User: The target, a Mov34/MPN/PAD-1 family protein from an unclassified Microbacterium, is: MALKIRPRAVEAIAEVIRGGSGALETGGALFGSDSAEVIEHATTPGPKAIHGPANFSRDREHTEAESSRLYRLDRSRWIGEWHTHPATELIPSEVDLATYVRHLTDPELRFERFLALICSASAPIQVAAWRIRIVSGRVTVDSPRLEVIHPS

The starting 65-residue minibinder is: MKKIELAKEKLKNKVGYINYKGKRYLVAGIRESDPEKPVVILLDKEGYVKKVEATDEILDLIMKL

Predicted structure:
């Protein structure tokens, strides 16, 4: 089943990438509909984010503020993350997977699956979509097609 | 500072592998949902997730990352 994304989320990601160095990872969080698997919004990294050539840590305070704002706006919930790979393939690293497992195992977060968009760090912007789940105690990684959907 | 808090601080700065009870695991995190029974979340090479008690043994391994 394809993963769906709104044009505004694509443009938000693209704007961050265009404004970045291309040599360091950048990223943010994904918000939207958990049950419908629709990415409504992508956040910026925030001013306190940590950008490395092979690692990225988003600004937690910025992301929490965005979470509250987006929930009030359209009831969007945290459903995943996006980040760039400047020099490597658009595949989750071991560090990425550890982070996703930590989220998936958090009983307070209640993720049924976690979504990841891994993007090129420069134009032309390429995006690989990933769906991560724990099924029968085992991490599974799925590579769904990413479909841009317009508001009805 | 308690040993578990030091291990949590270590994991903020470093993610890596530990060799625990004869097997290599990637450390995904420390969970304190029940503060009386904290757990370490591990991922083995075959993708299986394991939750183990956060004993001194495993915390010492984490702090050496």
């Amino acid at each position: 089943m394809a993963l769906k994304i709104r044009p505004r989320a694509v443009e938000a990601i693209a704007e961050v990438i265009r404004g970045g160095s291309g040599a360091l990872e950048t990223g943010g969080a994904l918000f939207g509909s958990d049950s419908a698997e629709v990415i409504e919004h992508a956040t910026t990294p925030g001013p306190k984010a940590i950008h490395g050539p092979a690692n990225f840590s988003r600004d937690r305070e910025h992301t929490e503020a965005e979470s509250s704002r987006l929930y009030r706006l359209d009831r969007s919930r945290w459903i995943g993350e996006w980040h760039t790979h400047p020099a490597t393939e658009l595949i989750p690293s071991e560090v990425d997977l550890a982070t996703y497992v930590r989220h998936l195992t958090d009983p307070e977060l209640r993720f049924e699956r976690f979504l990841a968009l891994i993007c090129s760090a420069s134009a032309p912007i390429q995006v690989a979509a990933w769906r991560i789940r724990i099924v029968s105690g085992r991490v599974t990684v799925d590579s769904p097609r990413l479909e841009v959907i317009h508001p009805s | 500072m308690k040993k578990i808090e030091l291990a949590k601080e270590k994991l903020k700065n470093k993610v890596g592998y530990i060799n625990y009870k004869g097997k290599r695991y990637l450390v995904a995190g420390i969970r304190e949902s029940d503060p009386e029974k904290p757990v370490v979340i591990l991922l083995d090479k075959e993708g299986y997730v394991k939750k183990v008690e956060a004993t001194d043994e495993i915390l010492d391994l984490i702090m050496k990352l």

Where do they meet?

Reply: The binder's strands lie against a target helix carrying E94, A98, V101 and R102, the loop after it at D106, and the stretch from I134 to V139. All structures and binding outcomes here are predictions, with no measurements behind them.

User: Binder Y48 rests on target R138. Would Y48F count as affinity maturation?

Reply: No, predicted affinity stays flat. F48 still lies on R138, so the hydroxyl seems dispensable.

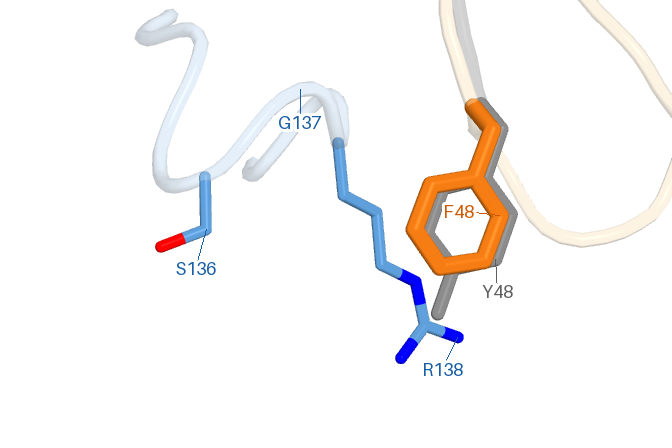
Y48F near target G137 and R138, with the old side chain gray, the new one orange and target residues blue. Throughout, dashed lines are the polar contacts of just the one model drawn; the text counts only contacts that most of the models share.

User: Binder V49 contacts target V101 and I134 and forms a backbone hydrogen bond with target G137. Does V49A improve binding?

Reply: No, predicted binding worsens, and no reliable pose emerges. Alanine probably leaves a gap between those hydrophobic side chains.

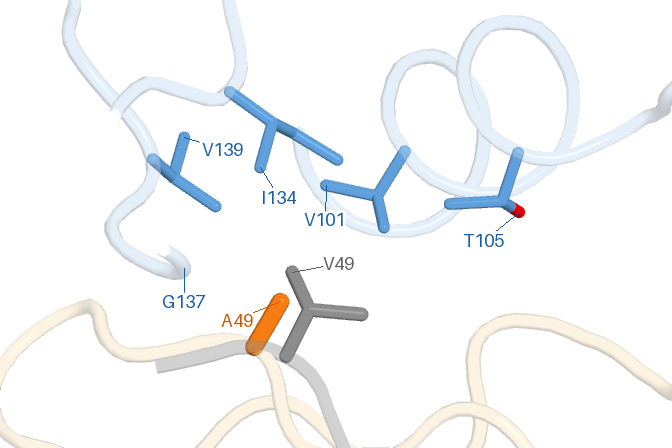
V49A near target V101, I134 and G137.

User: Binder A28 sits against target A98 and V101. Would you expect A28F to destabilise the complex?

Reply: Yes, it is likely destabilised, with no dependable placement of the binder. There is probably no room for a ring so close to the helix.

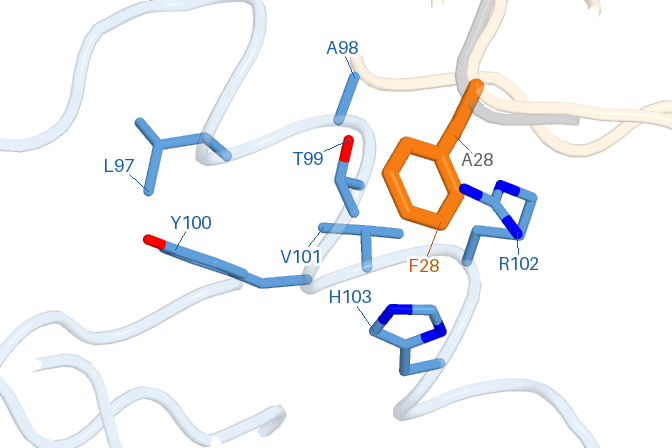
A28F, laid onto the earlier pose, near target A98 and V101.

User: Binder V15 touches target V95. Does V15F bind more tightly than the starting design?

Reply: No, about as tightly in the prediction. F15 keeps that contact, while binder Y17 stops packing against target E94. The extra bulk apparently buys nothing.

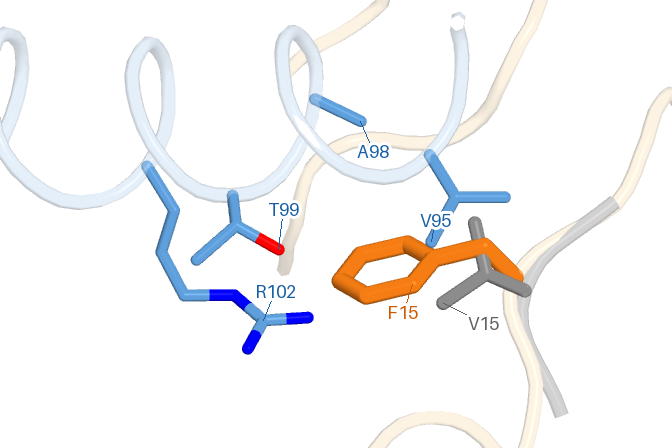
V15F near target V95 and A98.

User: Binder L43 leans on target V139. Would L43A mature affinity?

Reply: No, it erodes predicted affinity and leaves the pose uncertain. Leucine's reach is probably needed to cover this nonpolar patch.

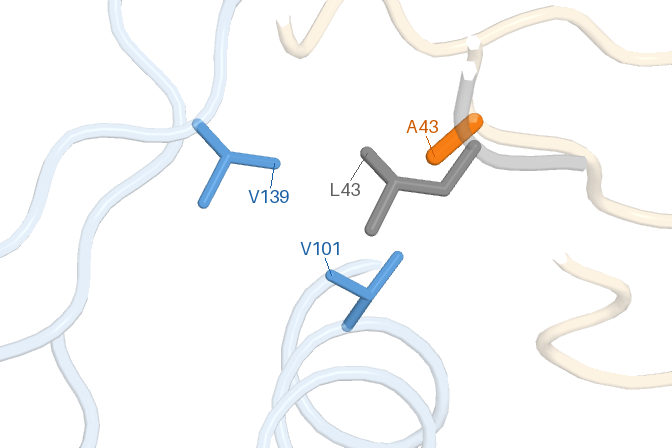
L43A near target V101 and V139.

User: Binder S33 only grazes target P107. Does S33A help binding?

Reply: No, it is predicted to be roughly neutral. A33 grazes P107 too, suggesting the hydroxyl adds little. Binder Y17 again loses its packing on target E94.

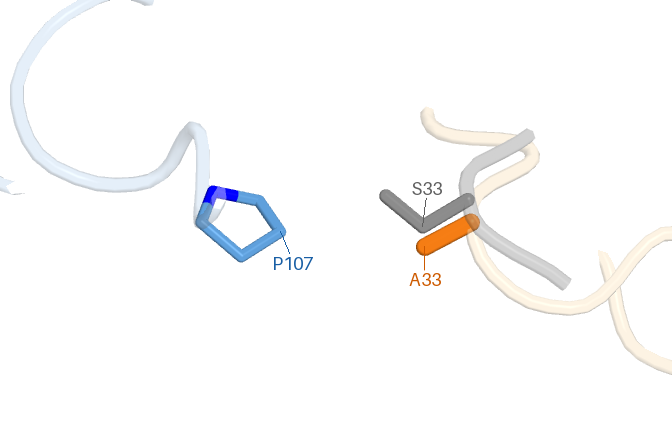
S33A near target P107.

User: Binder L26 lies across target E94 and A98. Would L26G destabilise the complex?

Reply: Yes, destabilisation is predicted, and the binder finds no convincing position. Glycine removes the side chain covering the helix and may also loosen the binder's strand.

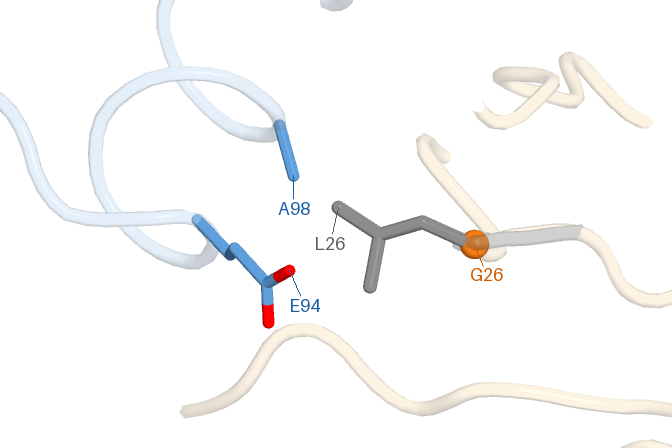
L26G, laid onto the earlier pose, near target E94 and A98.

User: Binder R31 forms a salt bridge with target D106 and a hydrogen bond to target R102's backbone. Does R31E bind more tightly?

Reply: No, predicted binding is about as tight. E31 puts a like charge near D106 but packs against target P107. Binder K51 gains a hydrogen bond to target T105's backbone, and binder L26 leaves target A98. The gains may offset the losses, and the salt bridge looks nonessential.

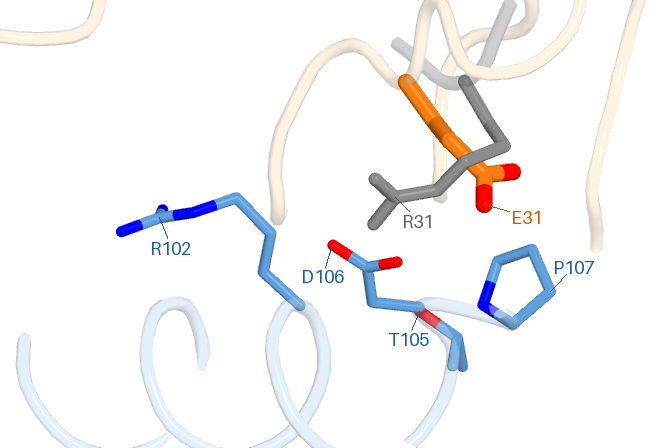
R31E near target R102, D106 and P107.

User: Binder K51 just brushes target T105. Is K51R an affinity-maturing change?

Reply: No, computed affinity holds level. R51 hydrogen-bonds to T105's backbone, but binder Y17 and L43 lose their packing on target E94 and V139 respectively, perhaps cancelling the benefit.

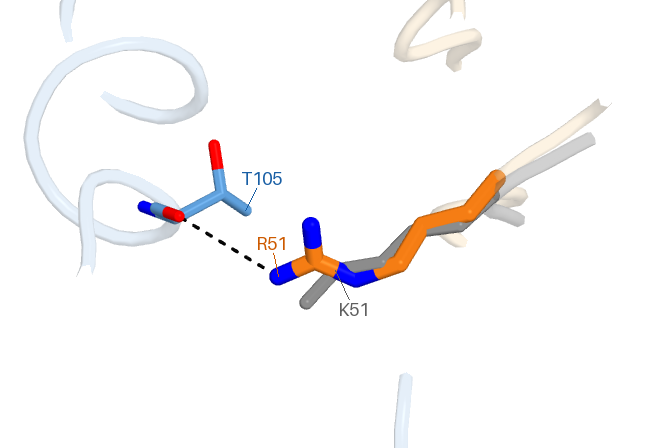
K51R near target T105.

User: Back at binder A28, against target A98 and V101, does A28R improve binding?

Reply: No, it is predicted to bind worse, with no trustworthy pose. Flexible arginine and rigid phenylalanine both set the design back, which points to a lack of space.

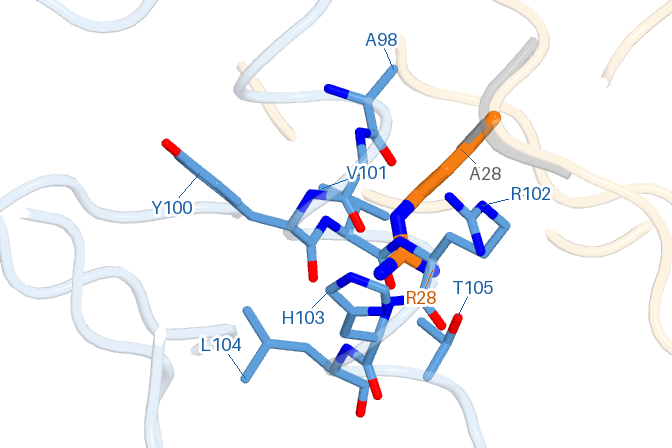
A28R, laid onto the earlier pose, near target A98, V101 and R102.

User: Would you expect V15A, at the binder's contact with target V95, to destabilise the complex?

Reply: No, the complex is likely stabilised, and this becomes the working design. A15 touches target E94 as well as V95. A smaller side chain may let the loop settle closer to the helix.

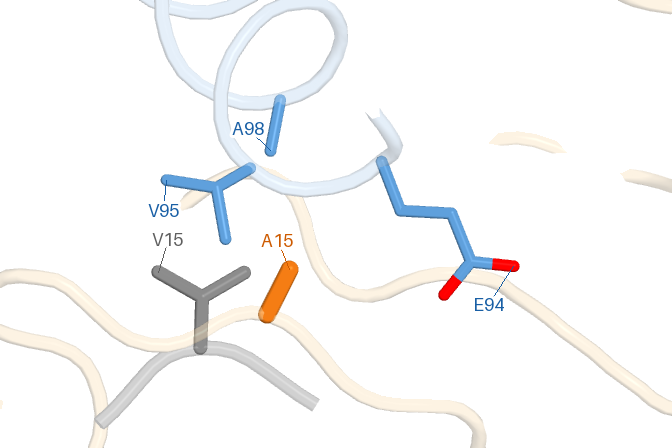
V15A near target E94 and V95.

User: Binder Y48 still rests on target R138. Does Y48H bind more tightly than the working design?

Reply: No, less tightly by prediction. H48 keeps the contact, but its smaller, more polar ring probably covers the arginine less well than tyrosine or phenylalanine does.

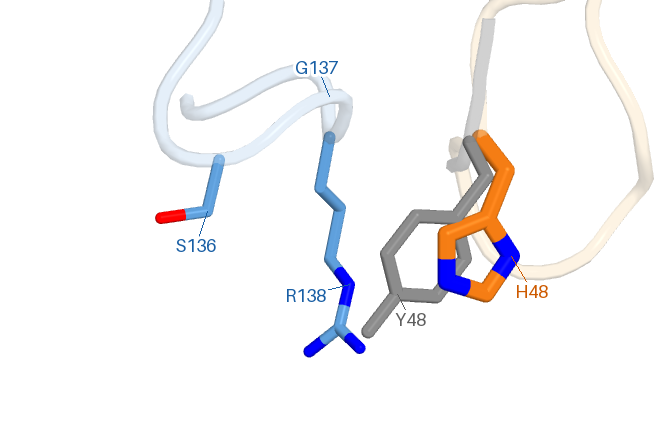
Y48H near target G137 and R138.

User: Binder G47 pairs backbone to backbone with target V139. Would G47L mature affinity?

Reply: Yes, predicted affinity rises, so G47L joins V15A in the working design. The backbone hydrogen bond persists and no new contact appears, so the contacts don't explain the gain. Replacing flexible glycine may steady the strand.

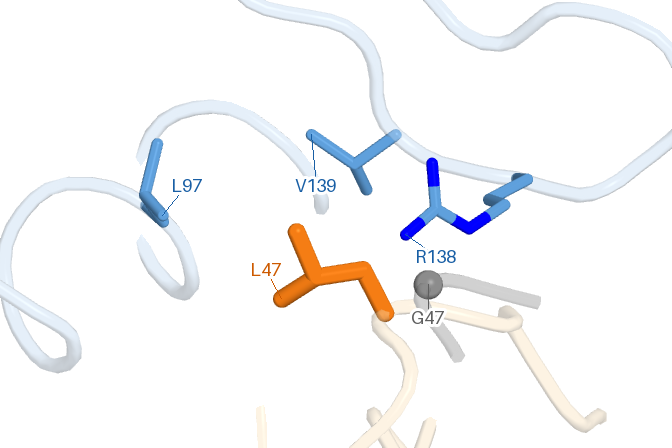
G47L near target L97, R138 and V139.

User: Binder R31 now packs against target D106 and still bonds to target R102's backbone. Does R31T improve binding?

Reply: No, modelled binding gets worse. T31 only skims target D106 and P107. Binder S33 settles onto P107, but binder L26 loses target E94 and A98. Threonine is probably too short to engage the loop as arginine and glutamate do.

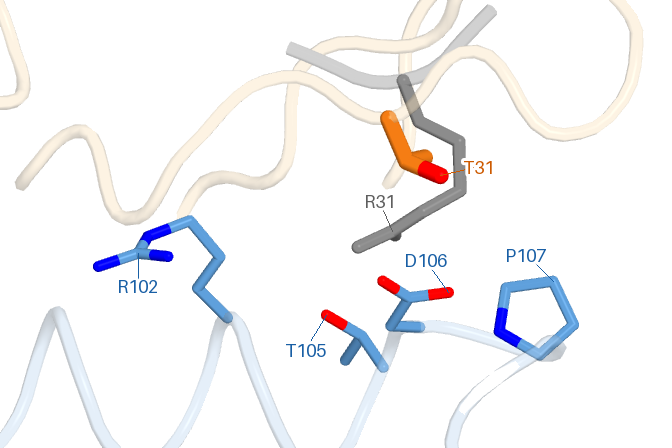
R31T near target R102, D106 and P107.

User: Binder V49 sits against target V101 and I134. Would V49H destabilise the complex?

Reply: Yes, a large loss of stability is predicted, without a credible pose. A polar ring probably fits this hydrophobic spot badly. Together with the alanine result, that suggests both size and nonpolar character matter.

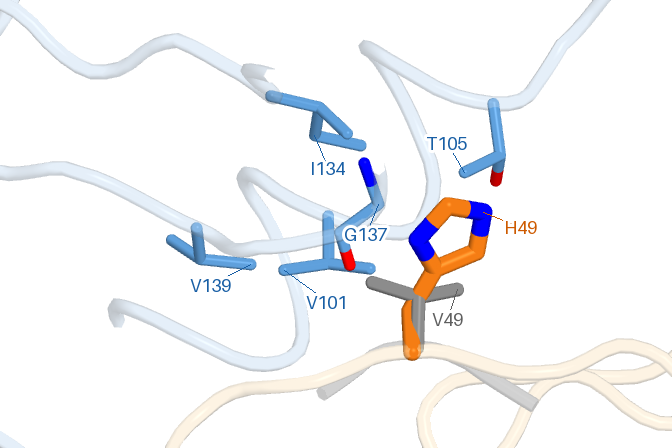
V49H near target V101, I134 and G137.

User: With binder Y48 lying on target R138, does Y48W bind more tightly than the working design?

Reply: Yes, it is predicted to bind more tightly, and Y48W is carried forward. W48 spans target G137 and R138. Binder L26 also gains target V95, and binder L43 gains target L97 and A98. The broad indole probably covers more surface and may seat the whole sheet better.

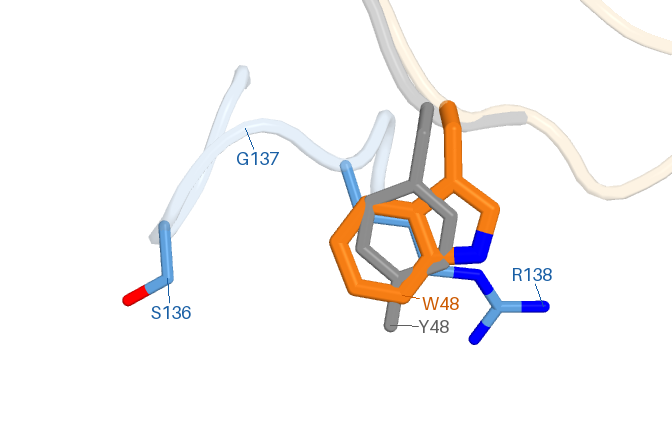
Y48W near target S136, G137 and R138.

User: Binder W48 now covers target G137 and R138. Would W48T count as affinity maturation?

Reply: No, predicted affinity falls sharply, so tryptophan stays. T48 hardly reaches either residue. Binder L26 loses target V95, and binder L43 loses target A98 and V101. A large aromatic face here seems to support packing across the interface.

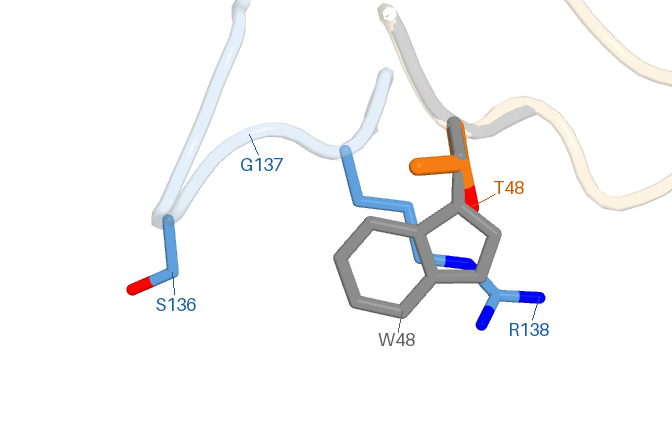
W48T near target G137 and R138.

User: Binder R31 still contacts target D106 and the backbone of target R102. Does R31H improve binding?

Reply: Yes, predicted binding improves, and R31H enters the working design. H31 hydrogen-bonds to target T105 and the backbones of target R102 and D106, and nestles against these and P107. Binder S33 and I41 gain packing on target P107 and T105 respectively.

Some contacts go: binder L26 leaves target V95, binder L43 leaves target A98, and binder A28 loses a backbone hydrogen bond to target R102. Still, a compact ring that can donate and accept hydrogen bonds appears well suited to the helix's end.

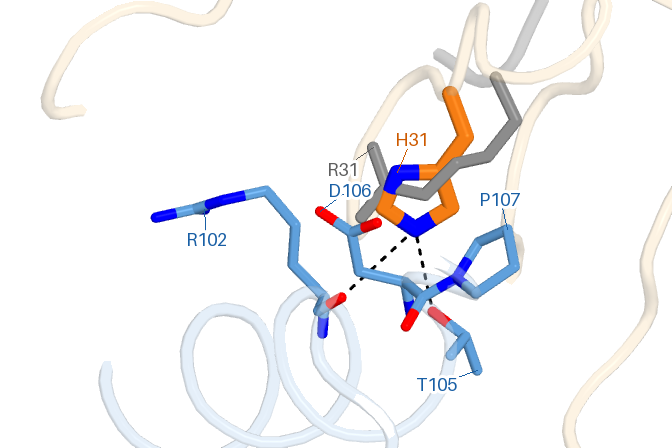
R31H near target R102, T105, D106 and P107.

User: Which design comes out best overall?

Reply: V15A+R31H+G47L+Y48W, which has a confidently modelled interface and is predicted to bind far better than the start. Its sequence is: MKKIELAKEKLKNKAGYINYKGKRYLVAGIHESDPEKPVVILLDKELWVKKVEATDEILDLIMKL

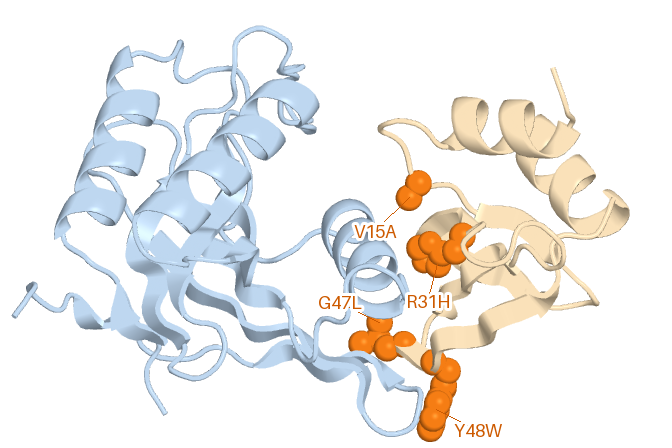
The final complex, with the target pale blue, the binder pale orange and side chains that differ from the start as orange spheres.

User: What does this target want from a binder?

Reply: The predictions favor a hydrophobic core: binder L26 on target E94 and A98, binder L43 on target V101, and binder V49 on target V101 and I134, with a small alanine at binder 28 against the helix.

Beside that core, they favor backbone pairing from binder 47 and 49 to target V139 and G137. Leucine suits binder 47, where it ends up packing on V139, and a large aromatic suits binder 48, with tryptophan best over target G137 and R138. At the edges, they prefer histidine at binder 31, for the target's R102 to P107 stretch, and alanine at binder 15. The mutations tried at binder 33 and 51 make little difference.

They argue against trimming binder 26, 43 or 49, adding bulk at 28, placing a polar ring at 49, using histidine or threonine at 48, and shortening 31 to threonine.